# Fitting a nanobody to a winged helix-turn-helix regulator

The surface this nanobody comes to cover is a patch of helices, strands and loops on a winged helix-turn-helix transcriptional regulator from Nitrososphaerota. Oily side chains lie there among acidic and basic ones. Every structure and outcome below is computed, not measured.

Target sequence: MSELEGSLNAISGNKVITAKRKRDDDVDTRNPNSKFIAGVIKLISDDKTRLIFNTIFLESGDSSETLRTELKLTRKQYYSRISRLIKAGLVKRQKGKYFVTAFGRVIFDSHRLLGTAIKNYWKLKAIDSLGVANDSKMPKEQRNKIIEELIDNLQLKDISLSTKF

Starting nanobody: QVQLVESGGGLVQPGGSLRLSCVASGFTVRDYNMNWFRQAPGKEREFVAGVSSNEDFTYYADSVKGRFTVSRDDAKNTVYLQMNSLKPEDTGVYYCKRRADDDDDELWGQGTQVTVSS

Co-folded model of the target and the binder:
């Protein structure tokens, strides 16, 4: 049933033969990961959902009712957001408790890094002016010393220092 | 052997300050989310403050926002809870907790008593 998937009224029921069978009816799939990525971004862009996610990440989930009340959500609204976090693979439920998955940790770190990058926008723009032309041949060690003095955040510094290969 | 040991509790007057320490052995605190919880007599253990691995993201219970500050000293493998403007309602046993990805890695300290009383 889940719903009508077993139905073969593909012609009359808006039932795209393949799409309605399993909820993966994304007809614009030149990049099969693009809808999943967009779904994750959309999910964490909701302020209340993001706060719930962060609280699960930082806590064991034992105080979730306190957060629900603070966010002024009904129980249905609160657990619907958690259900979506689980469906997206960011959160898992284990013996009645909620935990952030390994994927969820990566998403959490990526979101926090975006905020850090925004706070450091002008420093990052200054880095763009350092010997950007390969023909300048600025020594990598000299460039790296400037970046180390300019950027205080360790994760942002590591990204800025990365030479790839 | 993996363990957490809290210290710095004591008796303090309302409006006073205390700094709690949580020293970790057997693992590196920087790699884990580290939380403070507290338990008042006759009540359930409640979240107070936490700090995430790597990003120093912090989160506080509403009851302590603006008064408490959680921090981490990687060189000493220690997590701190600076408690200012203490109230009688802050009285309880304060526990340090290592947040795990599942129940199997959860680690609690033995707790330190904080009493706010005139």
């Amino acid at each position: 049933m889940s719903e009508l998937e077993g139905s073969l009224n593909a012609i009359s029921g808006n039932k795209v033969i393949t799409a309605k069978r399993k909820r993966d009816d994304d007809v614009d799939t030149r990049n099969p990961n693009s809808k999943f990525i967009a779904g994750v971004i959309k999910l964490i862009s909701d302020d209340k959902t993001r706060l719930i996610f962060n609280t699960i990440f930082l806590e064991s989930g034992d105080s979730s009712e306190t957060l629900r009340t603070e966010l002024k959500l009904t129980r249905k609204q609160y657990y619907s957001r958690i259900s979506r976090l689980i469906k997206a693979g960011l959160v898992k439920r284990q013996k009645g408790k909620y935990f952030v998955t390994a994927f969820g940790r990566v998403i959490f770190d990526s979101h926090r890094l975006l905020g850090t990058a925004i706070k450091n926008y002008w420093k990052l723009k200054a880095i763009d002016s350092l010997g950007v032309a390969n023909d300048s041949k600025m020594p990598k060690e000299q460039r790296n010393k400037i970046i180390e003095e300019l950027i205080d955040n360790l994760q942002l510094k590591d990204i800025s220092l990365s030479t790839k290969f | 052997q993996v363990q957490l040991v809290e210290s710095g509790g004591g008796l303090v007057q309302p409006g006073g300050s205390l700094r709690l320490s949580c020293v970790a052995s057997g693992f590196t605190v920087r790699d884990y989310n580290m939380n403070w919880f507290r338990q008042a007599p006759g009540k359930e253990r409640e979240f107070v403050a936490g700090v995430s691995s790597n990003e120093d993201f912090t989160y506080y219970a509403d009851s302590v926002k603006g008064r408490f500050t959680v921090s981490r000293d990687d060189a000493k493998n220690t997590v701190y809870l600076q408690m200012n403007s203490l109230k009688p309602e802050d009285t309880g046993v304060y526990y340090c907790k290592r947040r795990a990805d599942d129940d199997d890695d959860e680690l609690w300290g033995q707790g330190t008593q904080v009493t706010v009383s005139s």

Residues are numbered sequentially along each chain, not by an antibody scheme. CDR1, CDR2 and CDR3 are the binder's variable loops. Each candidate adds mutations to the incumbent, the best design so far. The first incumbent is the starting nanobody, which cannot be placed reliably on the target.

## N33R+N35G+F57Y+R99E

Does N33R+N35G+F57Y+R99E outperform the incumbent in binding the target?

Prediction: No, it underperforms.

These mutations span all three loops, adding a positive charge and a flexible glycine to CDR1, adding a hydroxyl to CDR2 and reversing a charge in CDR3. Neither design has a dependable pose, so contacts cannot explain the loss.

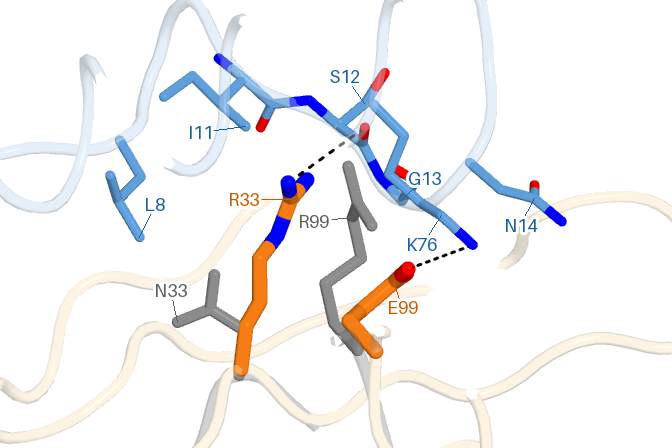
Overlay of R99E and N33R, with old side chains gray, new ones orange, and target residues, including L8, I11, N14 and K76, blue. Dashes in these pictures mark polar contacts in a single prediction; the description keeps to bonds found in a majority of the models.

## D103A

What is the net effect of D103A on binding?

Prediction: A net gain.

With this CDR3 aspartate trimmed to alanine, the binder takes a definite pose, and A103 rests against target K95 and F99. A methyl group plausibly suits the aromatic ring and the lysine's carbon stem better than a water-seeking carboxylate does. This candidate becomes the incumbent.

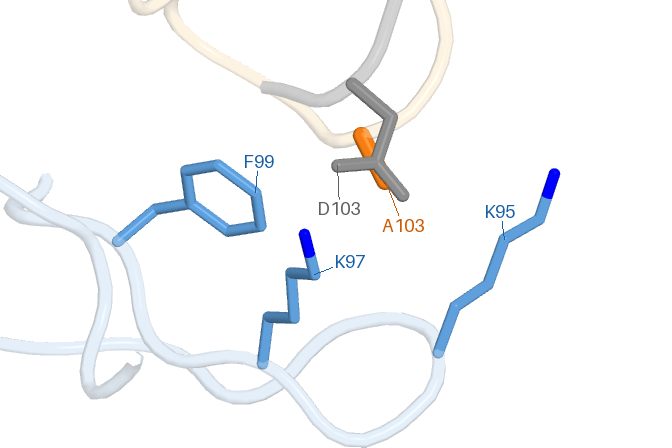
D103A beside target K95, K97 and F99.

## F57T+A100Y

Is F57T+A100Y enhancing, neutral or detrimental for affinity?

Prediction: Strongly detrimental.

Binder F57, in CDR2, lies across target L51, N54, T55 and L58, while A100 in CDR3 only grazes target F99. The candidate has no reliable pose. Threonine is probably too small to cover that helical face, though the bulky new tyrosine may contribute.

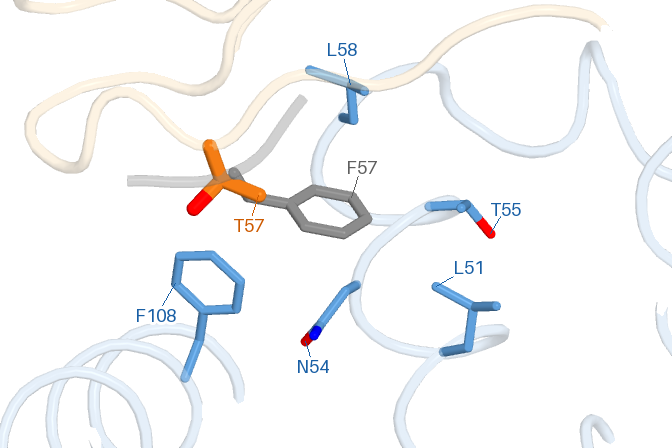
Overlay of F57T with target L51, N54, T55, L58 and F108.

## F57T+A103W

If we introduce F57T+A103W, does binding go down?

Prediction: Yes, it drops sharply.

The CDR2 ring is removed again, and tryptophan replaces the alanine lodged against target K95 and F99. No clear pose survives. Two losses sharing F57T cast suspicion on it, but crowding at binder position 103 is also possible.

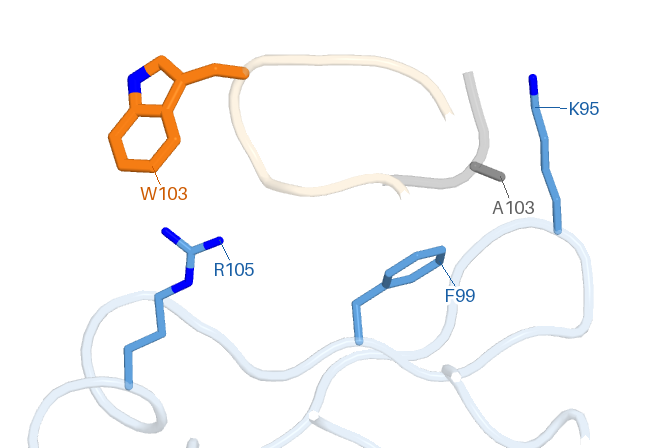
Overlay of A103W with target K95, F99 and R105.

## D56S+R99K

Does D56S+R99K bind better than the incumbent?

Prediction: Yes, it outperforms it.

In CDR2, D56 only brushes target R112, whereas S56 makes a backbone hydrogen bond to it. In CDR3, R99 hydrogen-bonds to target S60 and forms a salt bridge with target D62, but sits near the positive target K97. K99 gives up those bonds, escapes that like charge and lies along target F57, L58 and E59, where arginine packs against only the last. Either mutation could drive the gain, and both are carried forward.

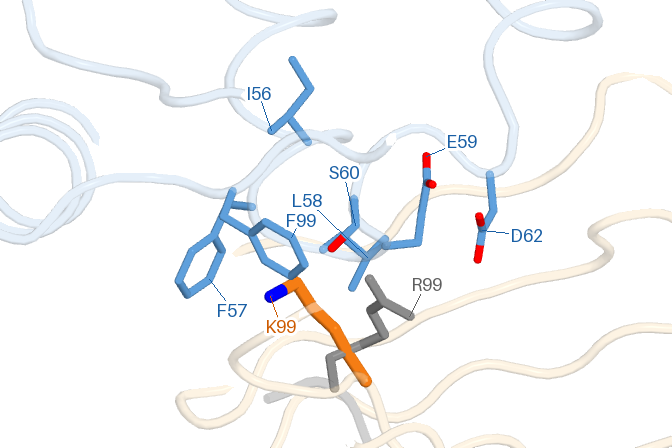
R99K among target F57, L58, E59, S60 and D62.

## D31S+S56G

What does D31S+S56G do to binding overall?

Prediction: Essentially no net effect.

CDR1 position 31 makes no lasting contact in either form. Glycine loses the bond to target R112, and the binder shifts, its framework F47 gaining a backbone hydrogen bond to target D62. Gains and losses may cancel. The incumbent stays.

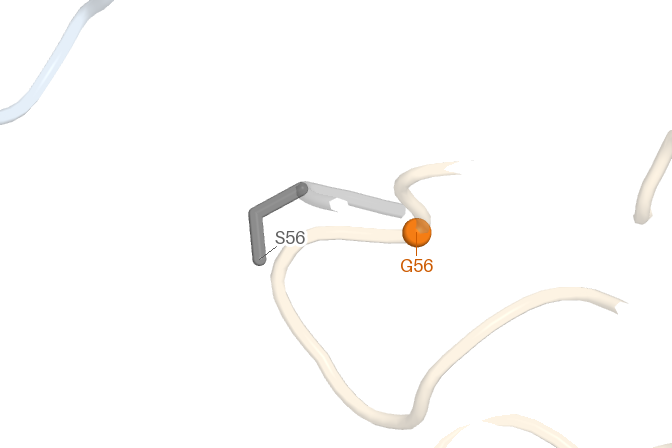
Overlay of S56G, with no target residue near enough to draw.

## N33V+D102Y

Would you class N33V+D102Y as enhancing, neutral or detrimental?

Prediction: Severely detrimental.

N33 in CDR1 hydrogen-bonds to the backbone of target F57 and nestles against target F57 and L58. Valine's side chain cannot make that bond, which may be why the pose becomes uncertain. However, tyrosine also adds bulk where CDR3's D102 skims target Q94 and F99.

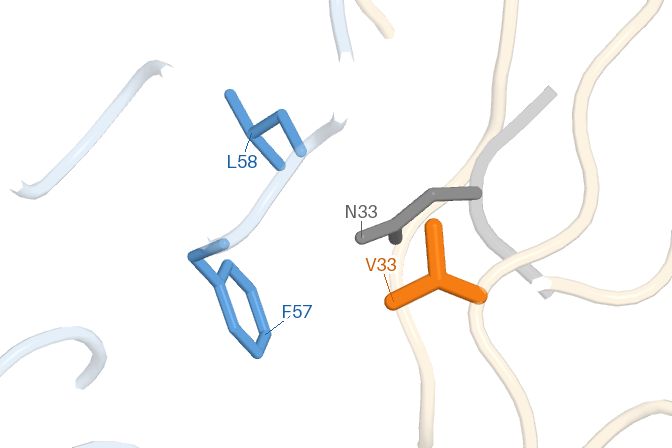
N33V beside target F57 and L58.

## S52K+K99H+D102S+A103G

Does binding fall with S52K+K99H+D102S+A103G?

Prediction: Yes, it falls steeply.

Binder S52 and D102 touch the target only lightly, but K99 and A103 supply CDR3 packing. Histidine lacks lysine's long flexible stem, and glycine lacks alanine's methyl. With four mutations and no trustworthy pose, the cause stays open.

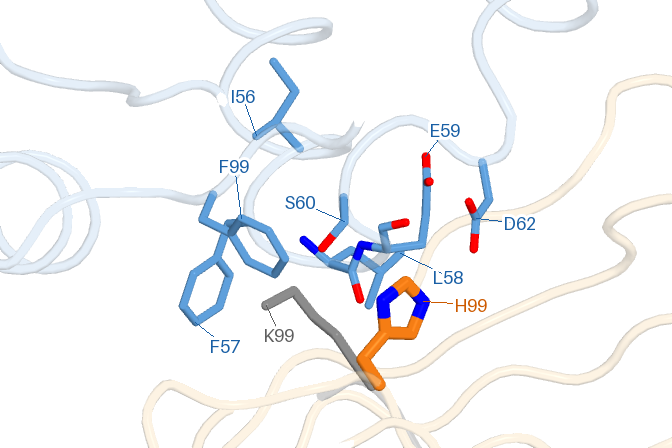
Overlay of K99H with target F57, L58, E59, S60 and D62.

## N33V+F57Q+K97L+A103L

Is N33V+F57Q+K97L+A103L an improvement on the incumbent?

Prediction: No, it underperforms by a wide margin.

The binder loses the hydrogen-bonding amide of N33, the ring of its F57, and the charge with which its K97 pairs with target D62. Position 103 also grows. The candidate cannot be placed with confidence, and any of these changes might be responsible.

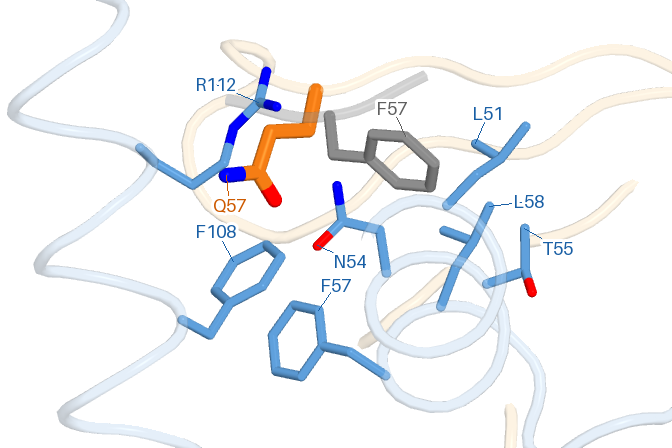
Overlay of F57Q with target L51, N54, T55, L58 and R112.

## G50L

What is the net result for binding of G50L?

Prediction: A net loss.

G50 in CDR2 just reaches target L58, and leucine manages only a glancing contact with target F57. The binder shifts, gaining framework contacts but losing N33's hold on target F57 and L58. Glycine probably helps by leaving room for a close approach.

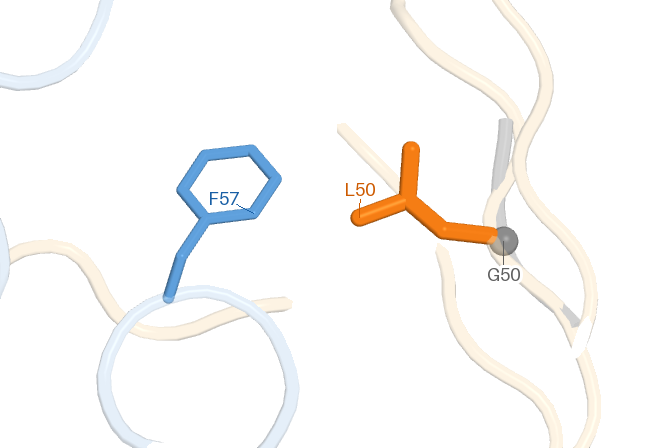
Overlay of G50L with target F57.

## F57Y+Y59V+K99S+D104S

Does F57Y+Y59V+K99S+D104S count as enhancing, neutral or detrimental?

Prediction: Detrimental.

All four positions give something up. Binder Y57 keeps only target N54 and L58. In CDR2, Y59 lies against target T55, L67 and E70 and hydrogen-bonds to the last, whereas valine reaches just target L58. The serines forfeit K99's packing and D104's salt bridge with target K95. New backbone hydrogen bonds from CDR3 apparently fail to compensate.

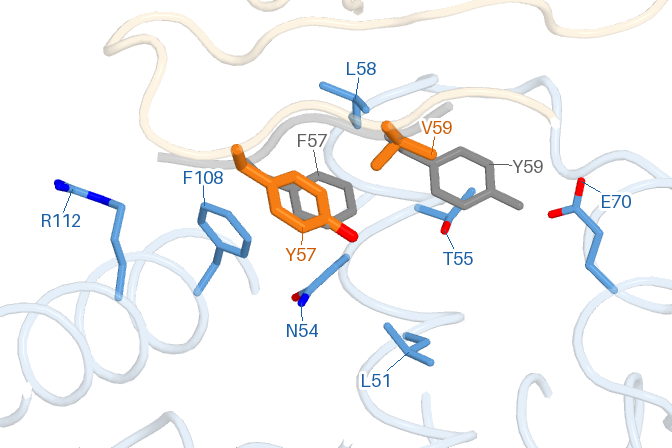
F57Y and Y59V among target L51, N54, T55, L58 and E70.

## A100G

If we make A100G, does binding weaken?

Prediction: No, it holds about steady.

Alanine grazes target S60 and F99, and glycine still grazes the latter, so this methyl seems to contribute little. The incumbent keeps A100.

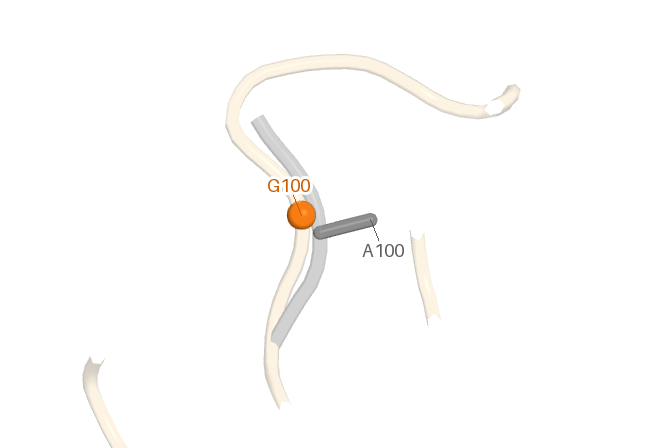
A100G, with no target residue within drawing range.

## F57V

Does F57V beat the incumbent at binding the target?

Prediction: No, it underperforms.

Valine keeps contact with target R112 but loses target L51, N54, T55 and L58, and the binder adopts a different pose. This lone mutation suggests that being hydrophobic is not enough here: the helix seems to call for phenylalanine's reach and flat face.

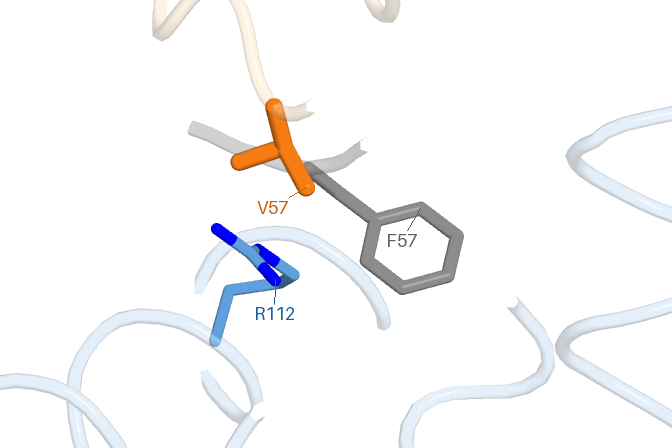
Overlay of F57V with target R112.

## S52Q+S53T+Y59T+A103V

On balance, how does S52Q+S53T+Y59T+A103V change binding?

Prediction: A net loss.

Some contacts grow. Binder Q52 settles against target L58, and V103 adds packing and a backbone hydrogen bond with target Q94, while T53 still only brushes target R105. But T59 lacks tyrosine's contacts, including the bond to target E70, and binder N33 disengages as the pose shifts. These losses probably outweigh the additions.

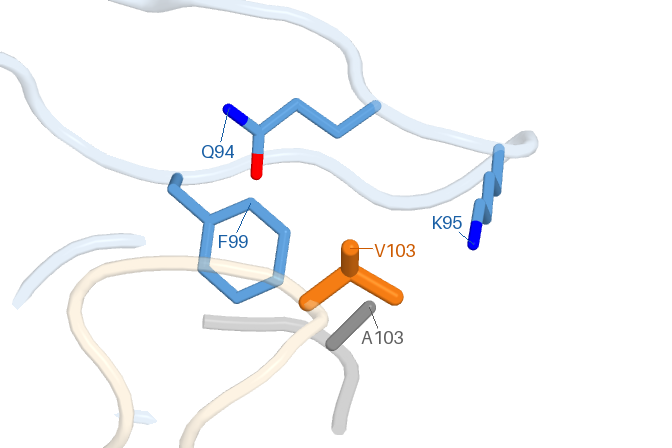
A103V beside target Q94, K95 and F99.

## N33L+Y59R

Is the effect of N33L+Y59R enhancing, neutral or detrimental?

Prediction: Detrimental.

Leucine still meets target L58 but loses the bond to the backbone of target F57. Arginine might seem a natural partner for target E70, yet in the shifted pose it hydrogen-bonds to target S60 instead, leaving tyrosine's site. Binder F57 also slips off target L51. Neither mutation can be blamed alone.

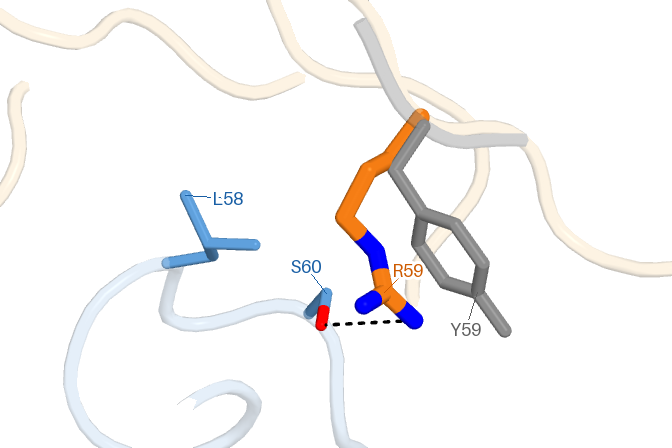
Overlay of Y59R with target L58 and S60.

## S52T+S53D+A100G+D101Y

If we introduce S52T+S53D+A100G+D101Y, does binding go down?

Prediction: No, it goes up.

Two faint CDR2 contacts firm up: T52, with its extra methyl, presses against target F57, and D53 forms a salt bridge with target R105. In CDR3, G100 and Y101 only skim target F99. Since A100G alone changes little, and D101Y gains no contact, the CDR2 pair is the likeliest cause, though it is never tested separately. All four mutations enter the incumbent.

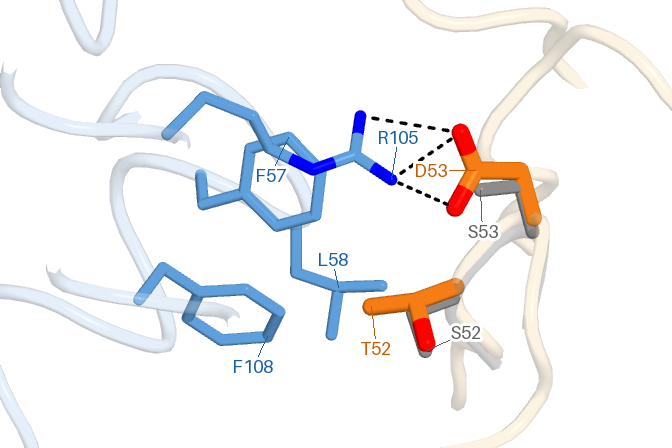
S52T and S53D among target F57, L58, R105 and F108.

## N35S+T52Y

What is the net effect of N35S+T52Y on binding?

Prediction: A large net loss.

Tyrosine looks productive, touching target F57, F108 and D109 and hydrogen-bonding to target R105 and D109. Yet the pose shifts and binder D53 loses its salt bridge. In CDR1, the shorter S35 also loses N35's hydrogen bond to the backbone of target L58. The new contacts may come at the expense of the overall fit.

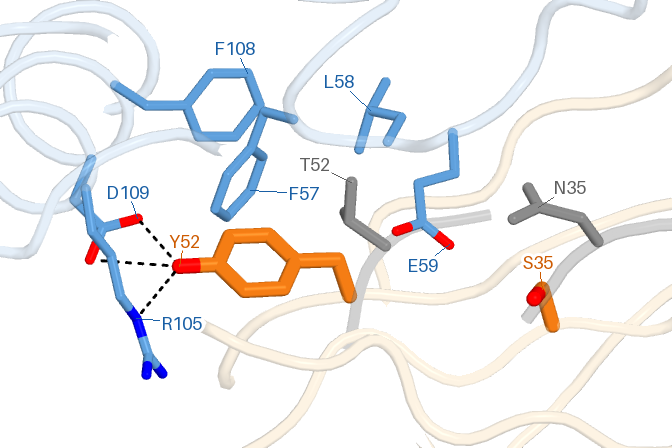
T52Y and N35S among target F57, L58, R105, F108 and D109.

## The resulting design and its lessons

The best design carries S52T+S53D+D56S+R99K+A100G+D101Y+D103A. It is predicted to bind far better than the start, and its modelled interface is moderately confident.

Final sequence: QVQLVESGGGLVQPGGSLRLSCVASGFTVRDYNMNWFRQAPGKEREFVAGVTDNESFTYYADSVKGRFTVSRDDAKNTVYLQMNSLKPEDTGVYYCKRKGYDADDELWGQGTQVTVSS

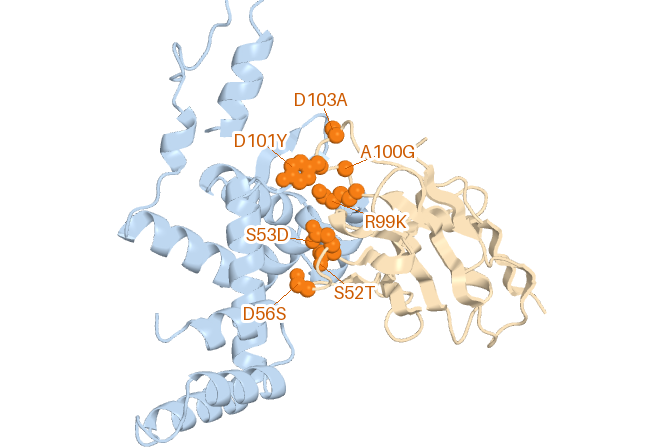
The whole final complex, with the target pale blue, the binder pale orange and side chains that differ from the start as orange spheres.

The predictions favor two aromatic anchors in CDR2. Binder F57 spreads over target L51, N54, T55, L58, F108 and R112, while binder Y59 covers target L51, T55 and L67 and hydrogen-bonds to target E70. In CDR1, they favor asparagines at 33 and 35, which bond to the backbone of target F57 and L58. Of these four positions, only 57 is tested by a single mutation.

Around that core, the favored binder side chains are compact: G50, T52, S56 and A103. Binder K99 lays its long stem along target F57, L58 and E59, and framework F37 and F47 add packing. Salt bridges join binder D53, K65, K97, D104 and E106 to target R105, E70, D62, K95 and K97, respectively.

The predictions disfavor shrinking binder F57 or adding bulk at position 50. Less certainly, they disfavor replacing Y59 or either asparagine, or placing a large residue at 52 or 103. Against this target, extra contacts are expected to help most when they leave the existing anchors in place.